Interviewer: The target is D,D-heptose 1,7-bisphosphate phosphatase from Prochlorococcus: MLDNGHHINFFYNNKLFLPKDNKLRPALFLDRDGVIIKEKHFISKATDVELENGINDLIYLANMLQLPIVIITNQSGIARKITKWENYFKVTEKMINLINKDNTIIAIYANGLGTESPNYSWRKPSPSMILNAANYLKLDLSKSLLVGDRLSDLISGFNAGLLNLFHVRTGHGNLEREDVKKFFSKNDHSDLIKIKYINKIGEELFHDLQVLVGQQ

The starting nanobody is: QVQLVESGGGSVQAGGSLRLSCAASGTTSGIVNFGWFRQAPGKEREGVAALFRYSGVKYYADSVKGRFTVSLDNAKNTVYLQMNSLKPEDTALYYCAAYKLLQDGPGDYDLYVYWGQGTQVTVSA

Co-folded model of the target and the binder:
């Protein structure tokens, strides 16, 4: 176990882990804190894990769409030595146990390196975790989507070339909403890259997933 | 500072081909994507193609899909636009743009755009 390192959970037994026809396929990239589970400052205990509203409905929809989910998380608590990888694993196990029937989560990428490390190549807003997942899991980034609560989440997706980025107000999202809008207002690619500003995981996201993924 | 130098413009008859180049120099670390834009006389500048440096993902305006191809040589920091089956309506001044992610402190991100001076493409009937 690497302190300040990286960790990947692969869900080899999920039917969506690899594509059936060896062709690239879309994926849904999700941040963990403030998107899947409620943000709790440097969460370290399984008993503190609480799912965000709407996440079970989202996972149900992803299953119906055969849309693999990849979780991309910065573990700032580990980087700052406030929490340990052992805490991360307990929280992760609890999160997975709380999610209803799931065959769509295929991987969890966690960066444990901080900004003080000169070699922090995976820390969001770097696209490195998304790029690694796309290569290993045969994902088509041009058809993939990302949901995040922080500017660094959306920049990570943007740097990877994702067109469909969703910012939620849950977690840190409400505090960062104006910063996200300001950053992306400078982007002359607005005809190509769609930033959607929603309050939470709910019907607007579900509709867009069905349109972007379900009509293929 | 990033400097962009376009080349490869010129005159060609309809149906012909041209290859535009855009060489990036200076502090090119942090460039996350390149874009090609064009501006015809009396019209607004429009996006033509984009290429995301790290993923290789490419996007094209509908008017050029199937005719234009964008590519990147990362070692030379040079982006290319291969323009085939050219039409008179492709006549424009073509600009290269580079998008650089800047970080001025933790959590303080900005996107800065560098522009070339442009290269003229003229397609005669």
């Amino acid at each position: 176990m690497l302190d300040n390192g990286h960790h990947i959970n692969f869900f080899y037994n999920n039917k969506l882990f690899l594509p059936k026809d060896n062709k690239l396929r879309p994926a849904l990239f999700l941040d963990r804190d403030g998107v899947i589970i409620k943000e709790k400052h440097f969460i370290s205990k399984a008993t503190d894990v609480e799912l965000e509203n709407g996440i079970n409905d989202l996972i149900y929809l992803a299953n119906m769409l055969q849309l693999p989910i990849v979780i991309i998380t910065n573990q700032s608590g580990i980087a700052r030595k406030i929490t340990k990888w052992e805490n991360y694993f307990k929280v992760t196990e609890k999160m997975i146990n709380l999610i209803n029937k799931d065959n769509t989560i295929i991987a969890i990428y966690a960066n444990g390196l901080g900004t003080e490390s000169p070699n922090y190549s995976w820390r969001k807003p770097s696209p490195s975790m998304i790029l690694n997942a796309a290569n290993y899991l045969k994902l088509d980034l041009s058809k993939s989507l990302l949901v995040g609560d922080r500017l660094s989440d959306l920049i990570s997706g943007f740097n990877a070339g994702l067109l469909n980025l969703f910012h939620v107000r849950t977690g840190h999202g409400n505090l960062e909403r104006e910063d996200v809008k300001k950053f992306f207002s400078k982007n002359d690619h607005s005809d190509l890259i769609k930033i959607k500003y929603i309050n939470k995981i709910g019907e607007e996201l579900f509709h867009d997933l069905q349109v972007l993924v379900g009509q293929q | 500072q990033v400097q962009l130098v376009e080349s490869g413009g010129g005159s060609v008859q309809a149906g012909g081909s041209l290859r535009l180049s855009c060489a990036a120099s200076g502090t090119t670390s942090g460039i996350v994507n390149f874009g090609w834009f064009r501006q015809a006389p009396g019209k607004e500048r429009e996006g033509v193609a984009a290429l995301f440096r790290y993923s290789g993902v490419k996007y094209y305006a509908d008017s050029v899909k199937g005719r234009f191809t964008v590519s990147l040589d990362n070692a030379k920091n040079t982006v290319y636009l291969q323009m085939n089956s050219l039409k008179p309506e492709d006549t424009a001044l073509y600009y290269c743009a580079a998008y650089k992610l800047l970080q001025d402190g933790p959590g303080d991100y900005d996107l800065y755009v560098y522009w070339g001076q442009g290269t003229q493409v003229t397609v005669s009937a």

Designer: All structures and effects on binding here are a model's predictions, plausible but unmeasured.

Interviewer: Numbering each chain sequentially, what does F52I/Y99R/L101S/Y109M do to the nanobody?

Designer: Predicted binding is much weaker. Originally, Phe52 in the binder's CDR2 meets target Phe158, Gly161 and Ile193. In CDR3, Tyr99 meets target Asp188 and His189, while Leu101 and Tyr109 share target Ile155 and Phe183. The variant cannot be placed reliably, perhaps because it sheds hydrophobic packing, though no single substitution can be blamed.

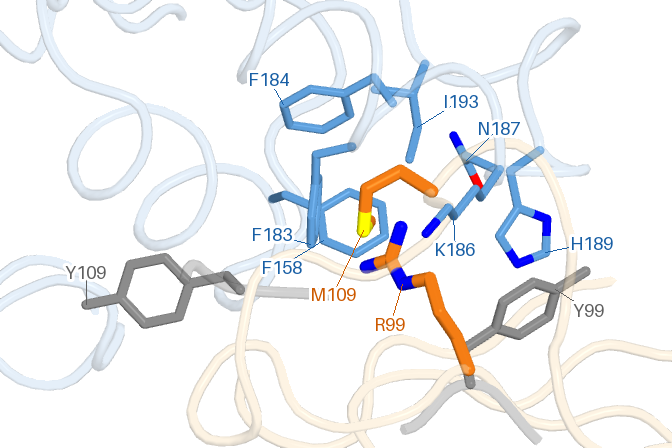
Y109M and Y99R are overlaid on the starting pose near target Phe183 and His189, with old side chains gray, new ones orange and target residues blue. The close-ups each come from a single predicted structure, whose polar contacts are dashed; a bond that most other predictions lack is treated as absent in the text.

Interviewer: What about D110S, in CDR3?

Designer: It strengthens predicted binding and becomes the incumbent, the design to build on. Asp110 forms a salt bridge with target Lys186, whereas serine only grazes target Phe183. The contacts don't explain the gain; possibly the bridge fails to repay the cost of stripping water from the charges.

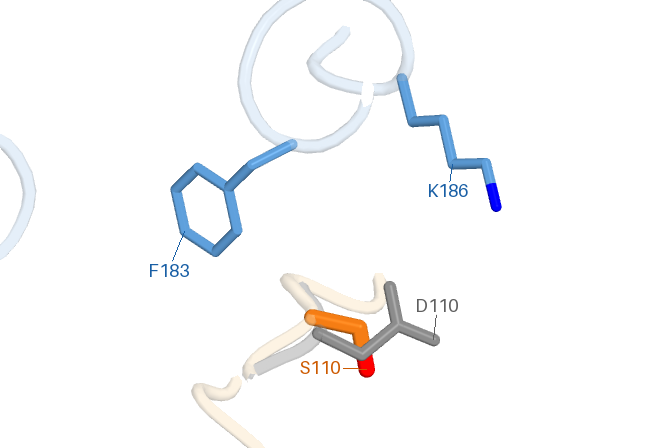
D110S is shown with target Phe183 and Lys186.

Interviewer: And N33D, in CDR1?

Designer: Predicted binding becomes far weaker. Asn33 hydrogen-bonds to target His189, and with aspartate no dependable arrangement emerges. The two side chains are similar in size, so negative charge may be the problem.

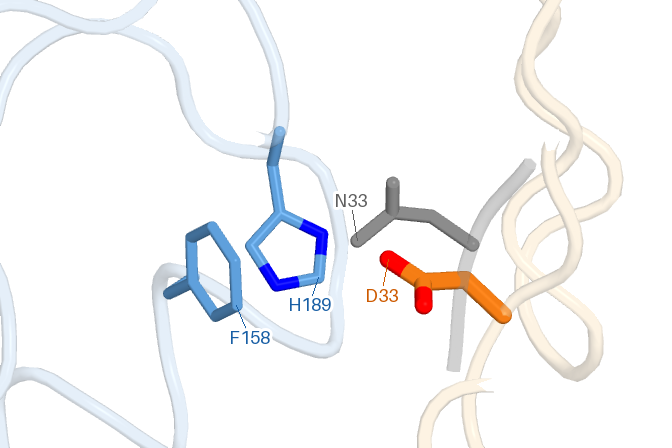
N33D appears beside target Phe158 and His189.

Interviewer: How does L101H fare in CDR3?

Designer: Its predicted binding is much weaker. Leucine rests against target Ile155 and Phe183, while histidine leaves the binder's placement uncertain. A polar ring probably suits this oily patch poorly.

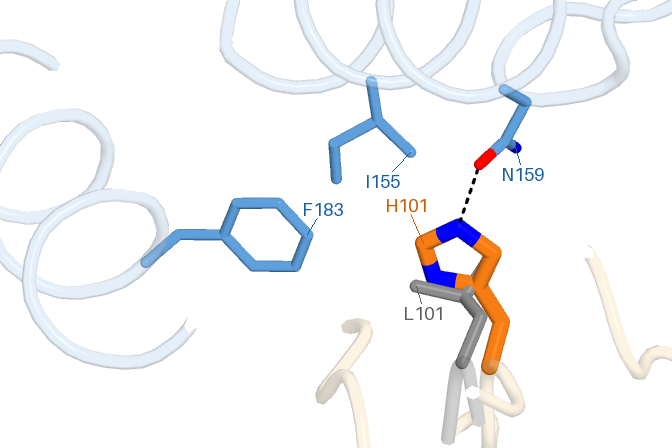
L101H is drawn with target Ile155, Asn159 and Phe183.

Interviewer: What does Y109H do in the same loop?

Designer: It greatly weakens predicted binding. Tyrosine spans target Pro125, Leu151, Ile155 and Phe183. The histidine design has no trustworthy fit, suggesting that a smaller, more polar ring cannot cover that surface.

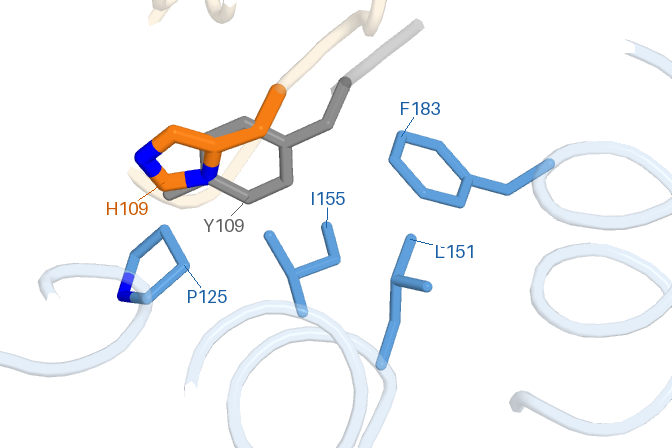
Y109H sits among target Pro125, Leu151, Ile155 and Phe183.

Interviewer: And Y109K?

Designer: Far weaker predicted binding again, with no clear binding geometry. Lysine lacks tyrosine's flat face and would presumably bring a charge against the same nonpolar residues.

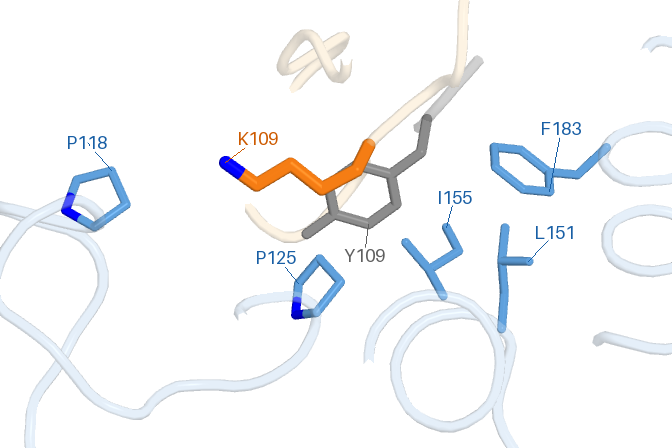
Y109K is shown near target Pro125, Leu151, Ile155 and Phe183.

Interviewer: What happens with V57A, in CDR2?

Designer: The design is predicted to bind much more weakly. Valine lies against target Leu141 and Ser142, and with alanine the complex is uncertain. The two missing methyl groups may supply important packing.

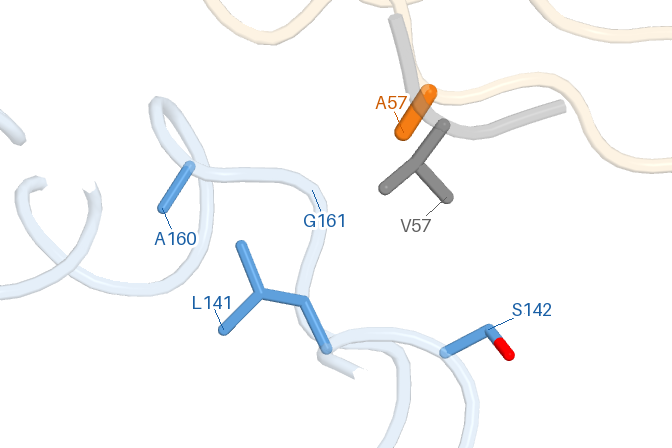
V57A appears with target Leu141 and Ser142.

Interviewer: How about V32T/A50H/Y54W/L111V, across all three CDRs?

Designer: Predicted binding is weaker. Thr32 retains target Asn159, and His50 leans on target Leu192, which alanine only skims. Trp54 gives up tyrosine's contact with target Pro127 and just brushes Leu131, while Val111 loses target Phe158. Binder Asn33 also loses its hydrogen bond, and binder Trp115 its contact with target Asp188. Any of these could contribute.

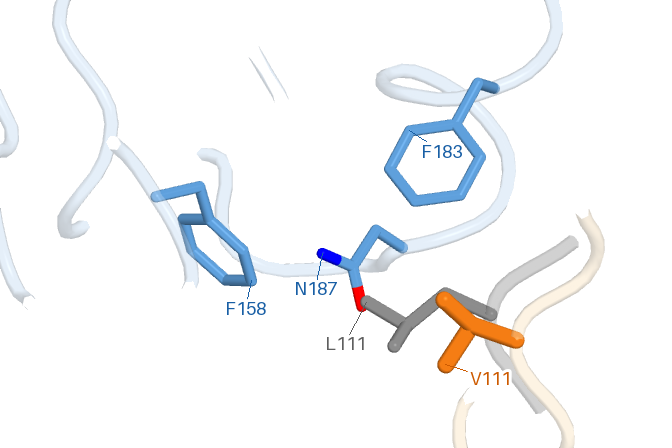
L111V is drawn with target Phe158, Phe183 and Asn187.

Interviewer: What does Y112N do in CDR3?

Designer: Predicted binding is stronger, making this the incumbent. Neither residue contacts the target consistently, and binder Trp115 loses target Asp188, so the contacts offer no explanation.

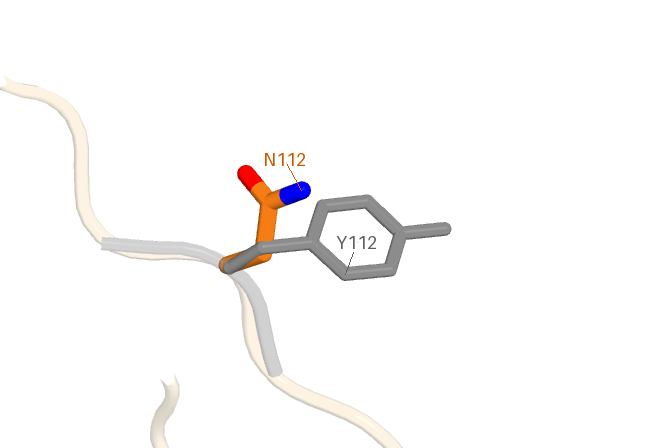
Y112N is shown with no target residue close enough to draw.

Interviewer: And L101G?

Designer: That makes predicted binding far weaker. Glycine removes the side chain that meets target Ile155 and Phe183, and the binder finds no convincing position. Lost packing and a floppier CDR3 are both plausible causes.

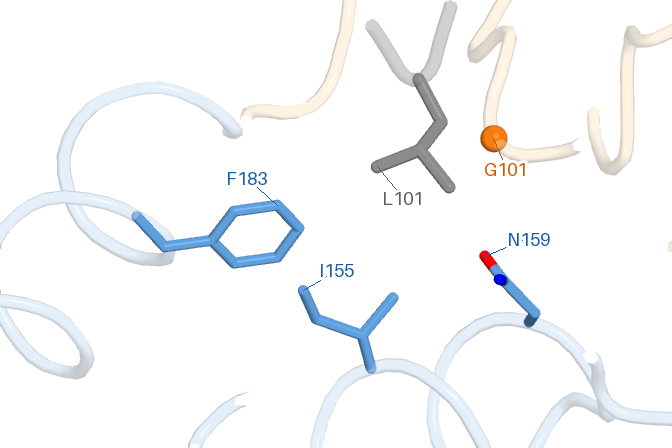
L101G appears near target Ile155, Asn159 and Phe183.

Interviewer: How does V57T compare with the incumbent?

Designer: Its predicted binding is much weaker. Both residues touch target Ser142, so the contacts alone don't say why. Threonine swaps one of valine's methyls for a hydroxyl; together with the alanine result, this suggests a need for nonpolar bulk.

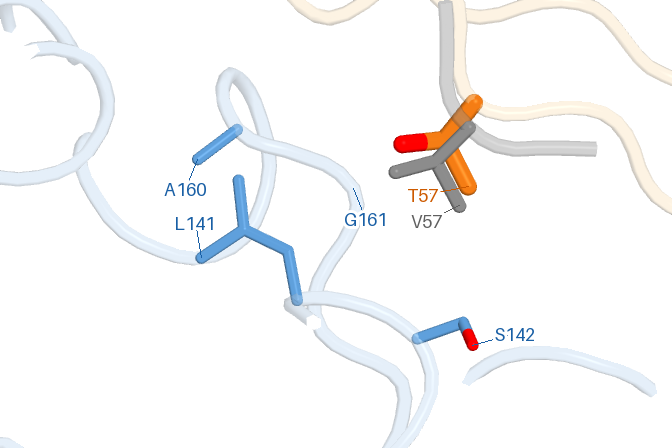
V57T is shown beside target Leu141 and Ser142.

Interviewer: What about L101V?

Designer: Stronger predicted binding makes it the new incumbent. Valine keeps target Ile155 and Phe183 and adds Phe158. Binder Tyr109 picks up target Leu151, although binder Val32 loses target Asn159. A compact, branched hydrophobe may settle the loop in a way glycine and histidine cannot.

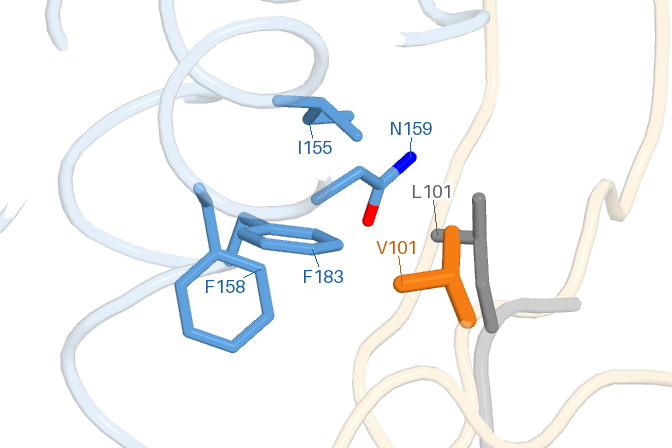
L101V sits among target Ile155, Phe158 and Phe183.

Interviewer: What comes of N33A/A50L/Y54F/Y109W?

Designer: Predicted binding is stronger, and all four substitutions carry forward. In CDR2, Leu50 extends alanine's contact with target Leu192 to Leu163 and Ile193. Trp109 keeps tyrosine's partners and adds target Ser152. Meanwhile, Ala33 loses a faint contact with target Phe158, Phe54 trades target Pro127 for light touches on Leu131 and Asn159, and binder Val101 loses target Ile155. Broader hydrophobic coverage may outweigh those losses, but the credit belongs to the set.

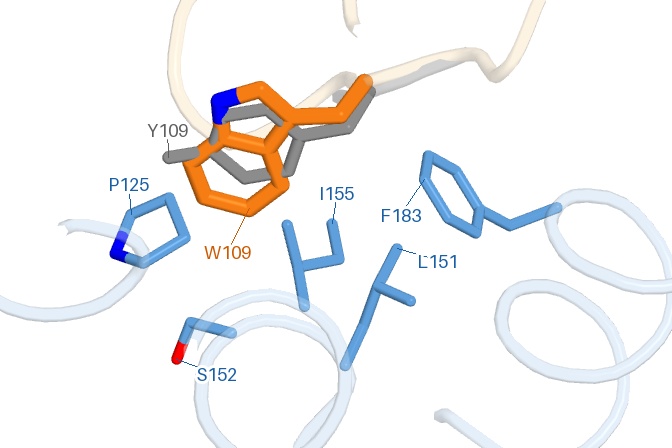
Y109W is drawn with target Pro125, Leu151, Ser152, Ile155 and Phe183.

Interviewer: And the reversal, W109Y, alone?

Designer: Predicted binding is essentially unchanged, so the incumbent keeps tryptophan. Tyrosine covers the same patch except for target Ser152. Either large ring seems sufficient, which suggests the previous gain comes from among the other three substitutions.

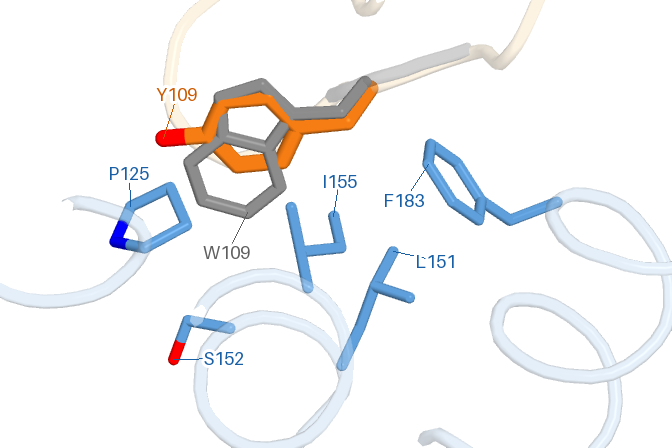
W109Y appears with target Pro125, Leu151, Ser152, Ile155 and Phe183.

Interviewer: How does L50N/Y99K/S110T/L111F do?

Designer: Predicted binding weakens sharply. Asn50 exchanges leucine's hydrophobic contacts for a hydrogen bond to target Asp191, and Lys99 exchanges target Ile193 for a salt bridge to that same aspartate. Thr110 still skims target Phe183, Phe111 adds target Lys186 and Asn187, and binder Val32 loses target Phe158. The new polar links apparently cannot replace the lost packing, though the individual effects are unresolved.

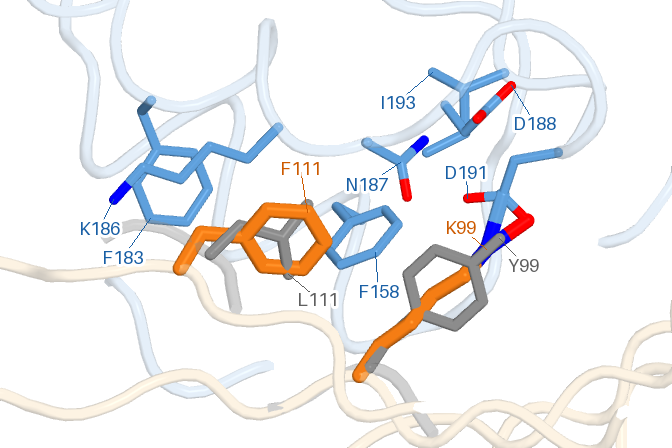
L111F and Y99K are shown with target Phe158, Phe183, Asp191 and Ile193.

Interviewer: And L111E, in CDR3?

Designer: It gives weaker predicted binding, so the incumbent stands. Glutamate keeps leucine's contacts with target Phe158 and Phe183 and hydrogen-bonds to target Asn187, while binder Asn112 gains a hydrogen bond to target Lys186. Placing a charge against two phenylalanines may cost more than those bonds return.

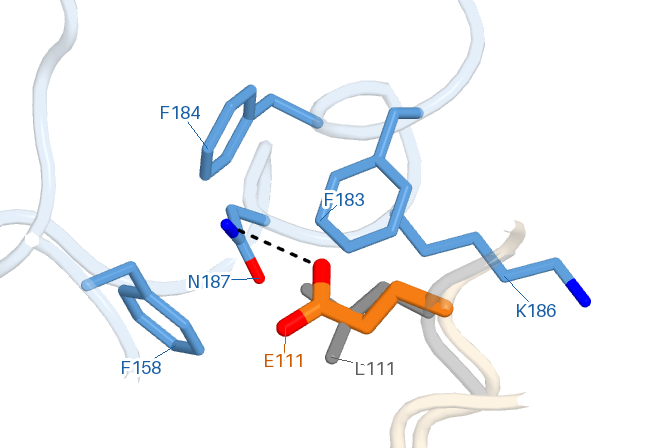
L111E appears beside target Phe158, Phe183, Lys186 and Asn187.

Interviewer: Which design is best overall?

Designer: The one carrying N33A/A50L/Y54F/L101V/Y109W/D110S/Y112N, with a confidently modelled interface and much stronger predicted binding than the start: QVQLVESGGGSVQAGGSLRLSCAASGTTSGIVAFGWFRQAPGKEREGVALLFRFSGVKYYADSVKGRFTVSLDNAKNTVYLQMNSLKPEDTALYYCAAYKVLQDGPGDWSLNVYWGQGTQVTVSA

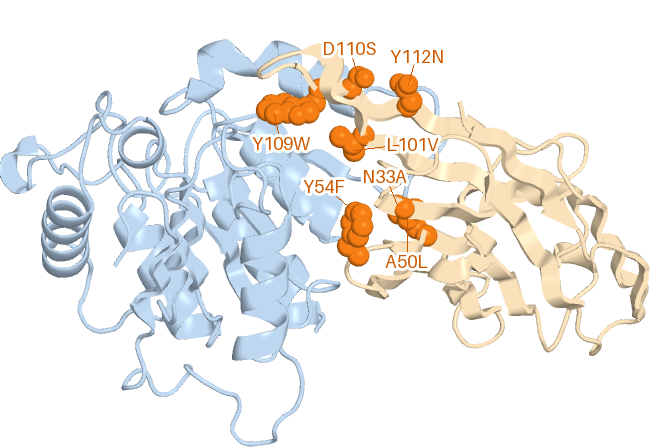
The final complex shows the target in pale blue, the binder in pale orange and the substituted side chains as orange spheres.

Interviewer: What does this target want from a binder?

Designer: The predictions favor nonpolar coverage of two neighboring surfaces. CDR3 covers the target patch around Ile155, Phe158 and Phe183, using tyrosine or tryptophan at binder position 109, compact valine at 101 and leucine at 111. CDR2 covers the patch around target Ser142, Leu163 and Leu192 with binder Leu50, Phe52, Val57 and Tyr59, while binder Tyr99 meets target Ile193. Binder Ser55 and Tyr59 add hydrogen bonds to the target backbone at Ala160 and Gly161, respectively.

On the binder, the predictions also favor serine at 110 and asparagine at 112, for less clear reasons. They argue against negative charge at 33, 110 or 111, histidine or lysine at 109, histidine or glycine at 101, and a smaller or more polar residue at 57. Extra hydrogen bonds and salt bridges appear to be a poor trade when they cost hydrophobic side chains.